The target is a restriction endonuclease from Pseudomonadota.

Target sequence: MLPFVGTQQGGYDFEKWFYEALDYSDIQSRTPYKVDGRQIDGSLTIDGTTYLVELKFTKNQTGSEVIDSFKAKIDKMADNTMGIFVSMSGYSSQAIKEASGRRTTLLLLESSHLFTFLQGIESLKDIIRRSRRHVS

Starting minibinder sequence: DDDDDDEREEKLRKRLAAAKRQQRDLKEEIRRSSGGGGADRPARRRELRTLLRLIAVFILLLEALLEIFDD

Backbone model:
């Protein structure tokens, strides 16, 4: 069955896939879940750093408003908390600008990064490590 | 902008084609490892099968994105 882009079900299918990819890559992770009606964010941990995870599976590129909202969530966490956003359709130029800058705590991934991992060119763990070094 | 959509669609179609080639190559590798017959191969085959499943779902995700551009 094909995933439905831009729907709640399509988002769940992509989320399930991404956490399976993390598990395949031996990356410690916790999937999102609900407790007493509260949503608990998903996360992954690499080299002792915990990253909040946000995923988007829509036709349109992820815009700056969505990125700003996620940055605000990260900024409310402890100083050493980072974030990873994964957008299958990528990001607008303005969204990339909003995520960039000194002391940014947000990494942006898209389908090209996921395919690089699937091709065996670079492990998902090393893609994330390389992305962190670039965001200095 | 409509030009940006056309460029995005073209990139997705190229990635889909490459993913399908990768899928075929992985199926072939799994088949060759079965014919190889070594006792040390079962862990590698399990790893390759997991990767094949990940690629298969990734292909479905890309196809879903492309169907929306066609409509």
């Amino acid at each position: 069955m094909l995933p439905f882009v831009g729907t709640q079900q399509g988002g769940y299918d992509f989320e399930k896939w991404f956490y399976e990819a993390l598990d395949y890559s031996d990356i410690q992770s916790r999937t999102p879940y609900k407790v007493d009606g509260r949503q608990i964010d998903g996360s992954l941990t690499i080299d002792g750093t915990t990253y909040l995870v946000e995923l988007k599976f829509t036709k349109n590129q992820t815009g700056s408003e969505v990125i700003d909202s996620f940055k605000a969530k990260i900024d409310k966490m402890a100083d050493n908390t980072m974030g990873i956003f994964v957008s299958m359709s990528g990001y607008s130029s303005q969204a990339i600008k909003e995520a960039s800058g000194r002391r940014t705590t947000l990494l942006l991934l898209e389908s090209s990064h996921l395919f690089t991992f699937l091709q065996g060119i670079e492990s998902l763990k090393d893609i994330i490590r390389r992305s962190r070094r670039h965001v200095s | 902008d409509d030009d940006d959509d056309d460029e995005r669609e073209e990139k997705l179609r190229k990635r889909l084609a490459a993913a399908k080639r990768q899928q075929r190559d992985l199926k072939e590798e799994i088949r060759r490892s079965s014919g190889g017959g070594g006792a040390d191969r079962p862990a590698r085959r399990r790893e390759l099968r997991t990767l094949l499943r990940l690629i298969a779902v990734f292909i479905l995700l890309l196809e879903a994105l492309l169907e929306i551009f066609d409509d």

All structures and binding outcomes described here are computational estimates, and none has been measured.

The first round makes the change L65I in helix 2 of the binder, where the leucine packs against target V5, F57 and M88. It would seem that L65I leaves predicted affinity where it was, so the starting design remains the running best. Isoleucine reaches the same residues, which suggests that this hydrophobic patch is indifferent to where the side chain branches.

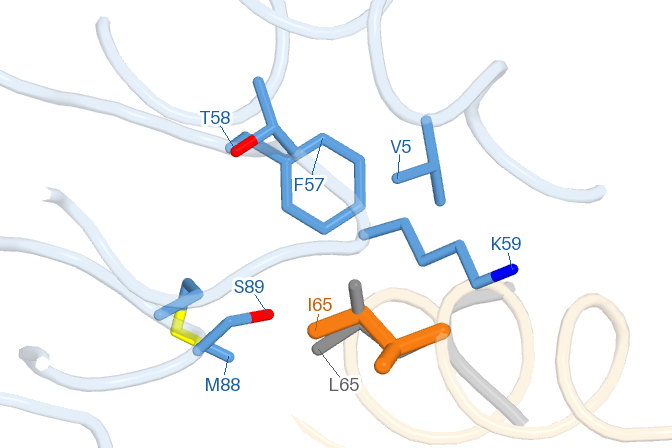
L65I near target V5, F57 and M88, with the old side chain in gray, the new one in orange and target residues in blue. Dashes in these pictures mark polar contacts in a single prediction; the description keeps to bonds found in a majority of the models.

Round 2 tries A19S in helix 1, where the alanine rests on target F115. Versus the running best, A19S is predicted to bind better, and it is carried forward. The serine only grazes target F115 and Q119, but binder Q22, about a turn along the helix, gains a hydrogen bond to Q119. The benefit may therefore be indirect, with a small polar residue letting its neighbor settle against the target.

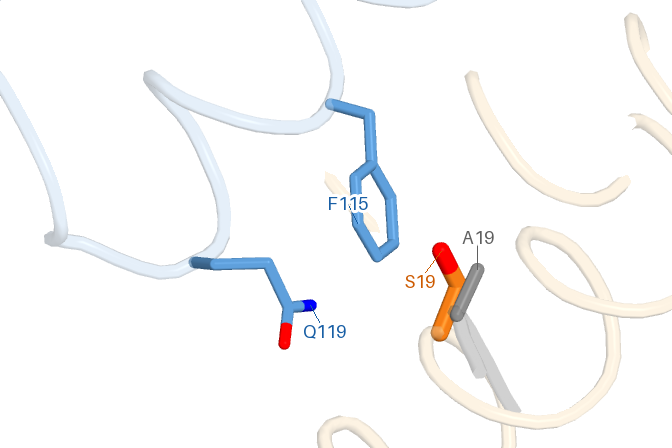
A19S beside target F115 and Q119.

Round 3 combines L51F + F58W + L60G + L61E in helix 2. Binder L51 lies against target Y24, and F58 sits among target W17, M88, L114, F115 and L118. Binder L60 touches target L2 and P3, while L61 meets P3, F14 and F57. This variant, set against the running best, is predicted to be a far weaker binder and is dropped. No reliable pose emerges, so its contacts are unknown. Glutamate would put a charge on a nonpolar surface, tryptophan could crowd the pocket and glycine tends to destabilize a helix, but their effects cannot be separated.

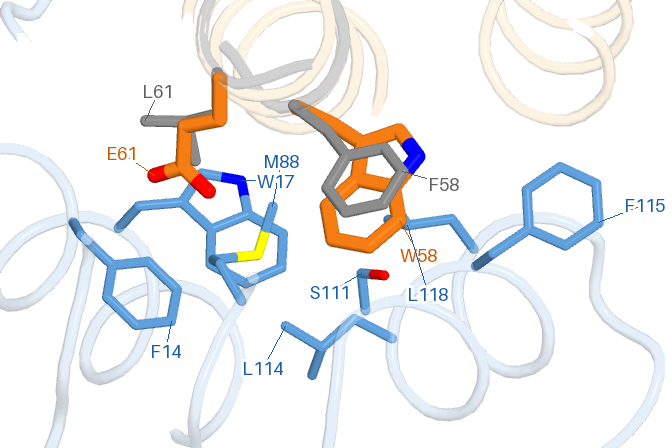
F58W and L61E, laid onto the earlier design's pose, with target F14, W17, M88, F115 and L118.

Round 4 tests R53K at a helix 2 position where the arginine just brushes target E20. One would expect this variant to bind about as tightly as the running best, which is retained. Lysine keeps both the positive charge and the marginal contact, so little changes at the interface.

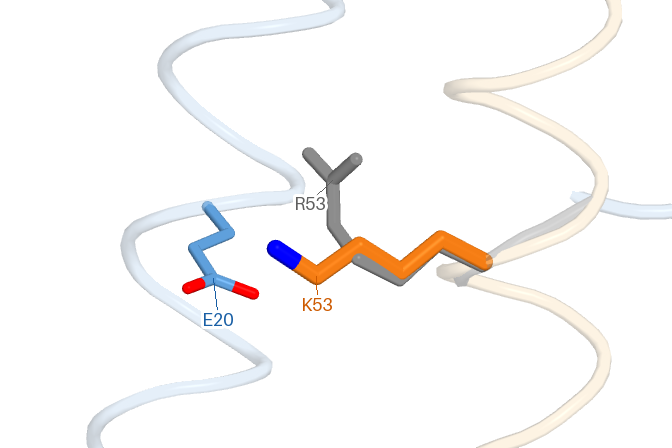
R53K next to target E20.

Round 5 replaces the same arginine, with its faint contact to target E20, through R53Y. The prediction is that R53Y may leave the binder about as potent as the running best, and it is not adopted. The tyrosine does pack against E20. Since neither this contact nor the loss of charge makes a clear difference, binder position 53 probably contributes little.

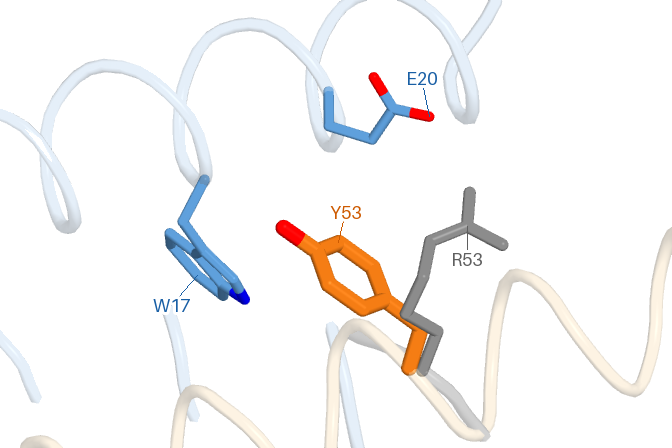
R53Y near target W17 and E20.

Round 6 introduces R8H + L54A + L61I + L62M. Binder R8, in helix 1, hydrogen-bonds to the backbone of target K59. In helix 2, L54 packs against target W17, E20, A21 and Y24, and its backbone hydrogen-bonds to W17. Binder L61 covers target P3, F14 and F57, and L62 lightly touches M88. With these changes, predicted affinity falls steeply, and the running best stands. The variant cannot be placed on the target with any certainty. Shrinking L54 is a plausible cause, because alanine could not span the same surface, although reshaping L61 or either other change may contribute.

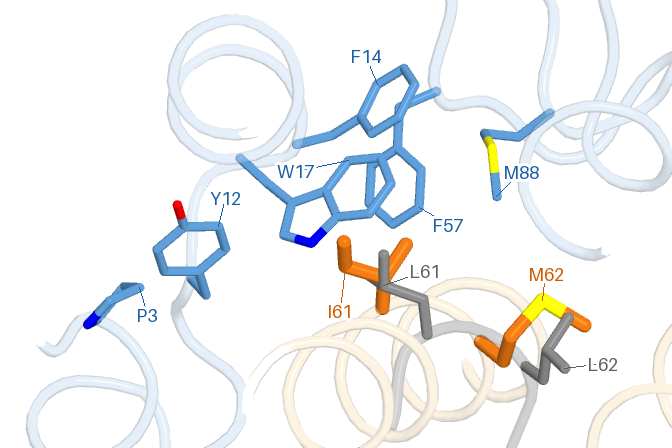
L61I and L62M near target P3, F14, W17, F57 and M88.

Round 7 makes the single change R15A in helix 1. The arginine hydrogen-bonds to target S111 and packs against S112 and F115. It would seem that R15A leaves predicted affinity lower, and it is discarded. Alanine retains only the F115 contact, and binder L60 also loses touch with target P3. The likely explanation is that position 15 needs enough length and polarity to engage the target's serines, which a methyl group lacks.

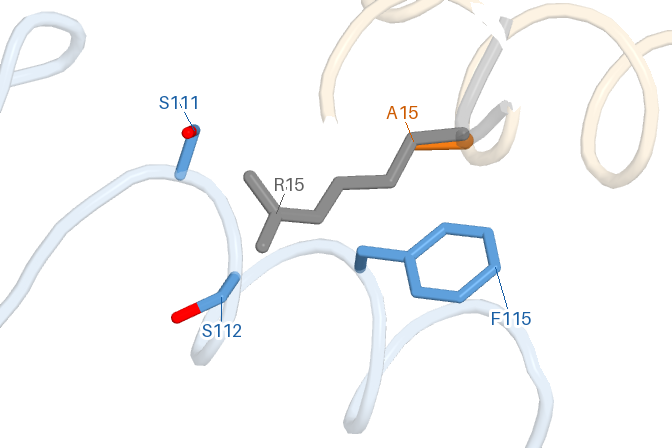
R15A facing target S111, S112 and F115.

Round 8 brings together R8S + E47M + L51Y + L65W. Binder R8 bonds to the backbone of target K59, E47 and L51 both lean on target Y24, and L65 contacts target V5, F57 and M88. Versus the running best, the combination is predicted to bind much worse, and it is set aside.

The binder shifts on the target. Its S8 finds no lasting partner, M47 stays on target Y24, and Y51 adds packing on target L118 and hydrogen bonds to the backbone of L118 and G120. Binder W65 now lies against target F57, T58 and K59. Other contacts appear along helix 2, but binder R15, A18 and Q22 lose their respective interactions with target S111, F115 and Q119. The larger aromatic residues may be levering helix 1 out of place, at a cost the new contacts do not repay.

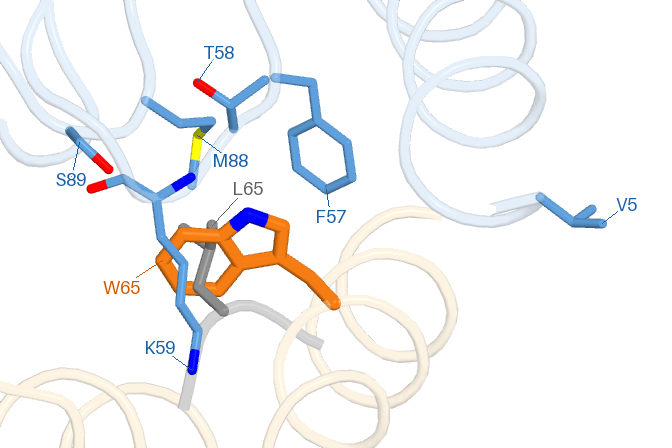
L65W among target V5, F57, T58, K59 and M88.

Round 9 tries I68E near the end of helix 2, where the isoleucine packs on target V5 and K59. The I68E variant, set against the running best, is predicted to be a roughly equivalent binder and is not kept. Glutamate preserves these contacts, its backbone hydrogen-bonds to K59, and binder F69 comes to rest on that lysine too. The position is probably exposed enough to accommodate a charge.

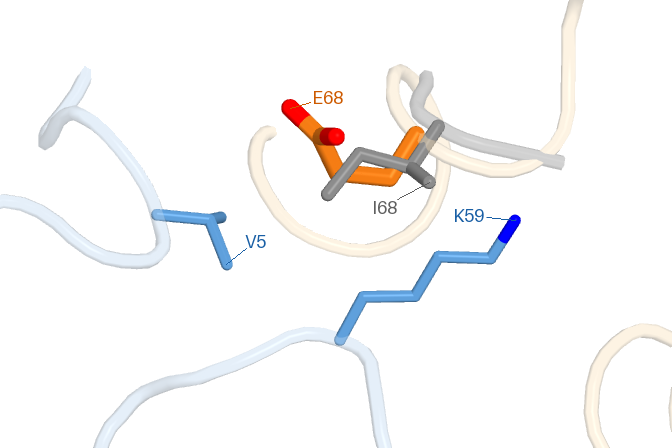
I68E alongside target V5 and K59.

Round 10 applies R8A + Q22R + E47Q + V57Q. Binder R8 bonds to the backbone of target K59, while Q22 packs on target Q119 and hydrogen-bonds to it and to the backbone of L118. Binder E47 touches target Y24, and V57 touches target W17. One would expect this variant to bind about as tightly as the running best, which stays in place.

Binder A8 now meets target Q61, and R22 packs on target F115 and Q119 while bonding to the backbone of L118 and Q119. Both new glutamines keep their predecessors' partners. Binder E9 gains a salt bridge with target K59 and L12 reaches target S89, whereas binder R15, F58 and L61 lose their respective links to target S111, F115 and P3. Gains and losses may simply cancel.

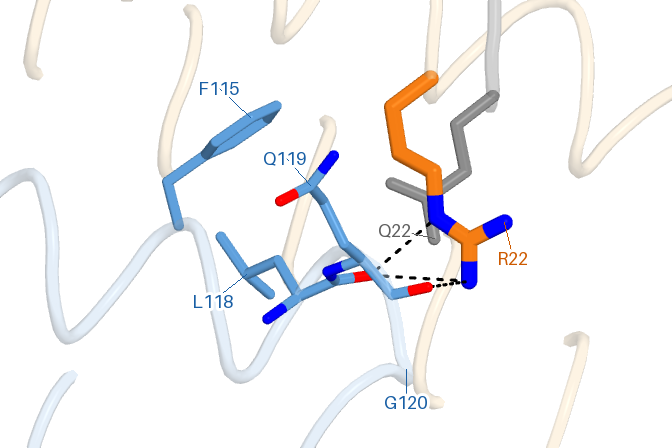
Q22R near target F115, L118, Q119 and G120.

Round 11 tests Q22M + L60M + L61F + E67R. Binder Q22 hydrogen-bonds to target L118 and Q119, L60 packs on target L2 and P3, L61 sits on target P3, F14 and F57, and E67 skims target L2. The set may leave the binder about as potent as the running best, according to the prediction, and it is not carried forward. Binder M22 trades hydrogen bonds for packing on target F115, L118 and Q119. Binder M60 has no persistent contact, R67 rests on target L2, and F61 spreads across target D13, F14, W17 and F57. Position 61 thus appears to have room for an aromatic ring, which preserves its nonpolar character.

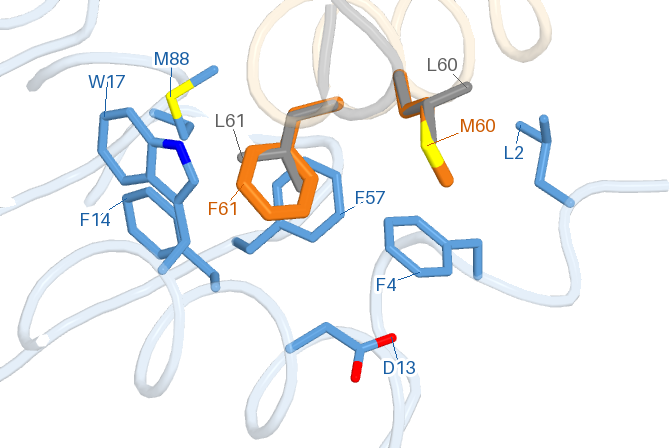
L61F and L60M near target L2, D13, F14, W17 and F57.

Round 12 returns to L65I, now with A19S present, where the leucine still contacts target V5, F57 and M88. In the event of L65I, predicted affinity will probably stay put, and the running best is unchanged. This time isoleucine keeps F57 and M88 but misses V5, suggesting that the V5 contact is dispensable.

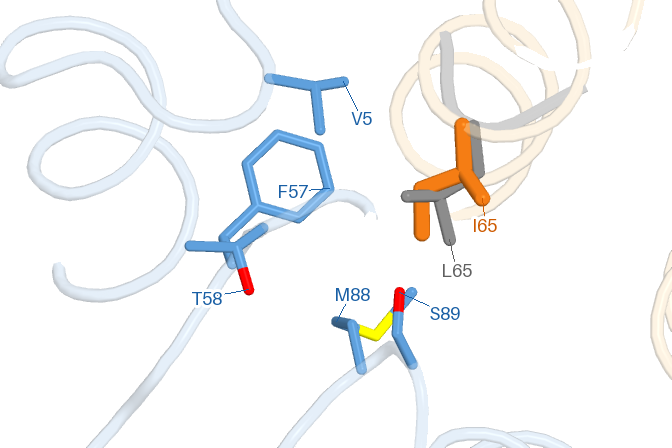
L65I with target V5, F57 and M88.

Round 13 tries L65V at that same leucine, on target V5, F57 and M88. It would seem that L65V leaves predicted affinity about where it was, and leucine is retained. Valine still reaches F57 and M88, and binder A64 now packs on F57 as well. Binder R15 loses its hydrogen bond to target S111 without evident penalty, so that bond alone may not explain the cost of R15A. Position 65 seems content with any of the aliphatic residues tried.

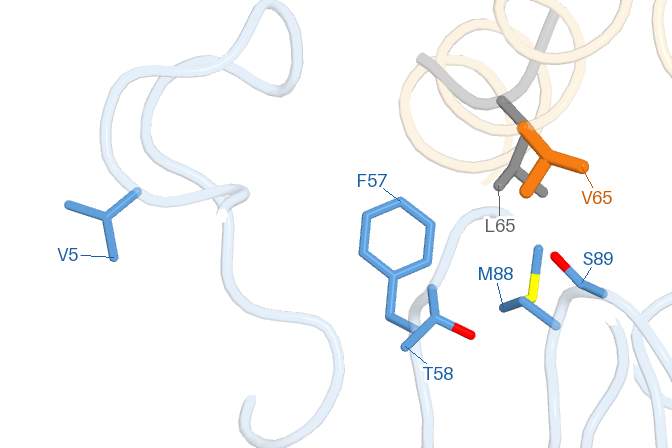
L65V with target V5, F57 and M88.

Round 14 combines L12A + F58S + A64S + E67Q. Binder F58 occupies the pocket formed by target W17, M88, L114, F115 and L118. The other contacts are tenuous: binder L12 with target S111, A64 with target P3, V5 and F57, and E67 with target L2. Versus the running best, the variant is predicted to bind far worse, and it is rejected. It yields no dependable pose. F58S is the leading suspect, since a small polar side chain would leave the hydrophobic pocket unfilled, but it is not tested alone.

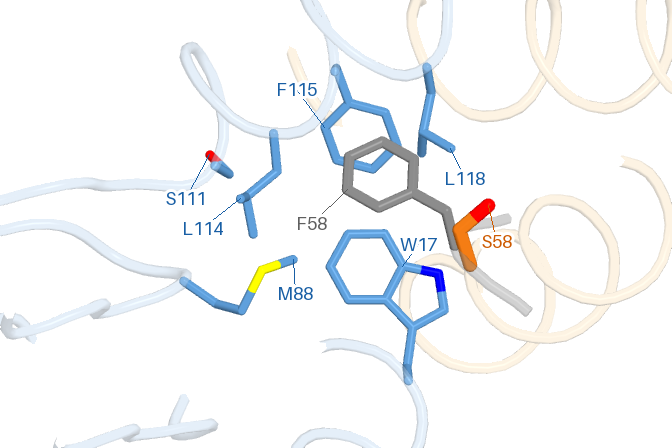
F58S among target W17, M88, L114, F115 and L118.

Round 15 introduces R15Q + E47Q + A64M + I68M. Binder R15 bonds to target S111 and packs on S112 and F115, and E47 rests on target Y24. Binder A64 scarcely reaches target P3, V5 and F57, while I68 touches V5 and K59. This variant, set against the running best, is predicted to be a stronger binder and becomes the new running best.

Binder Q15 hydrogen-bonds to both target serines and packs on S111 and F115, and Q47 stays on target Y24. Binder M64 extends to target G10 and F57, and M68 to target T7, F57 and K59. Elsewhere, binder K11 forms a salt bridge with target E110, and binder R8 and L61 reach target S89 and D13 respectively. Binder L60 and L61 release target P3, and L65 releases V5. Glutamine's amide plausibly suits the serine hydroxyls, while the flexible methionines may fill space around F57. No single change can be given the credit.

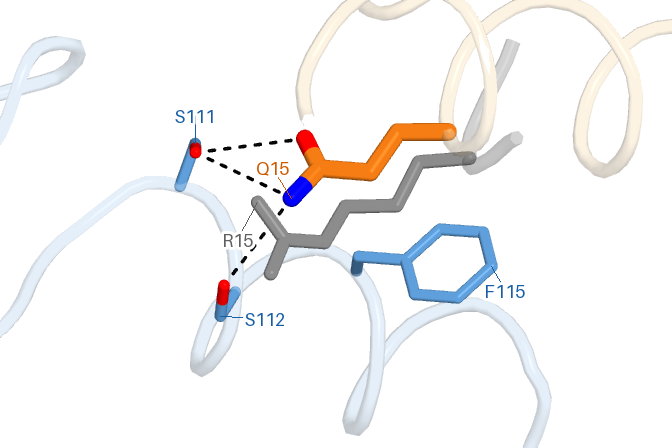
R15Q facing target S111, S112 and F115.

Round 16 makes the change T50I in helix 2, where the threonine packs on target Y24. One would expect the T50I variant to bind about as tightly as the new running best, so threonine stays. Isoleucine contacts the same tyrosine, and its extra nonpolar bulk apparently finds little more to cover.

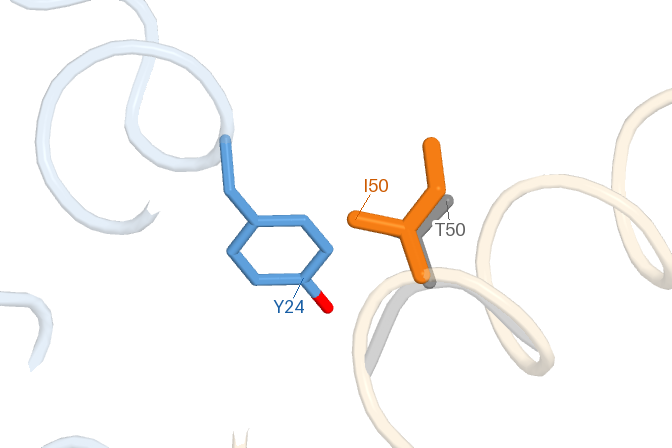
T50I beside target Y24.

Round 17 tests S19E + Q22A + R53N + F58Y. Binder S19 grazes target F115 and Q119, Q22 bonds to target L118 and Q119, and R53 has no stable partner. Binder F58 lies among target W17, M88, L114, F115 and L118. In the prediction, these changes may leave the binder about as potent as the running best, and they are not adopted.

Binder E19 packs on target F115 and L118 and hydrogen-bonds to Q119, perhaps compensating for A22, which hardly reaches it. Binder N53 remains unengaged, and K11 takes over from Q15 in bonding to target S112. Binder Y58 keeps the pocket contacts apart from F115, suggesting that the ring can carry an added hydroxyl.

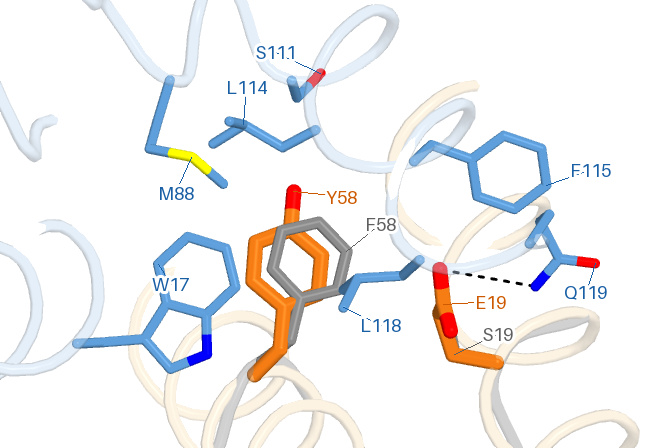
F58Y and S19E near target W17, M88, L114, F115, L118 and Q119.

The best design overall is the one from round 15, which carries R15Q + A19S + E47Q + A64M + I68M. It is predicted to bind better than the starting design, and its interface is modelled with confidence.

Final sequence: DDDDDDEREEKLRKQLAASKRQQRDLKEEIRRSSGGGGADRPARRRQLRTLLRLIAVFILLLEMLLEMFDD

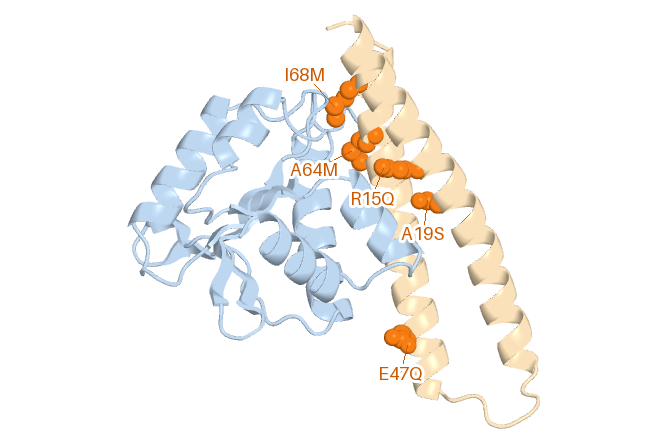
The final complex, with the target in pale blue, the binder in pale orange and the side chains that differ from the start as orange spheres.

For this target, the predictions favor a hydrophobic face along binder helix 2. It carries a phenylalanine or tyrosine at 58 in the pocket between target W17, M88, L114 and L118, a leucine at 54 across target W17 and Y24, and a leucine or phenylalanine at 61 against target F14 and F57. A moderate aliphatic residue suits binder position 65, and methionines at 64 and 68, introduced alongside other changes, extend the packing around target F57.

On helix 1, the predictions favor a polar residue at 15, such as glutamine, that reaches target S111 and S112. They also favor serine over alanine at 19, with a side chain at 19 or 22 able to engage target Q119. Binder positions 47, 50 and 53 accept some variation with little predicted effect.

Alanine at 15 is the clearest single change to avoid. The large predicted losses all come from combined changes, so the remaining cautions are less certain: they weigh against shrinking binder residue 54 or 58, placing a charge at 61 or a glycine at 60, and adding aromatic bulk at 51, 58 or 65 with residues such as tryptophan.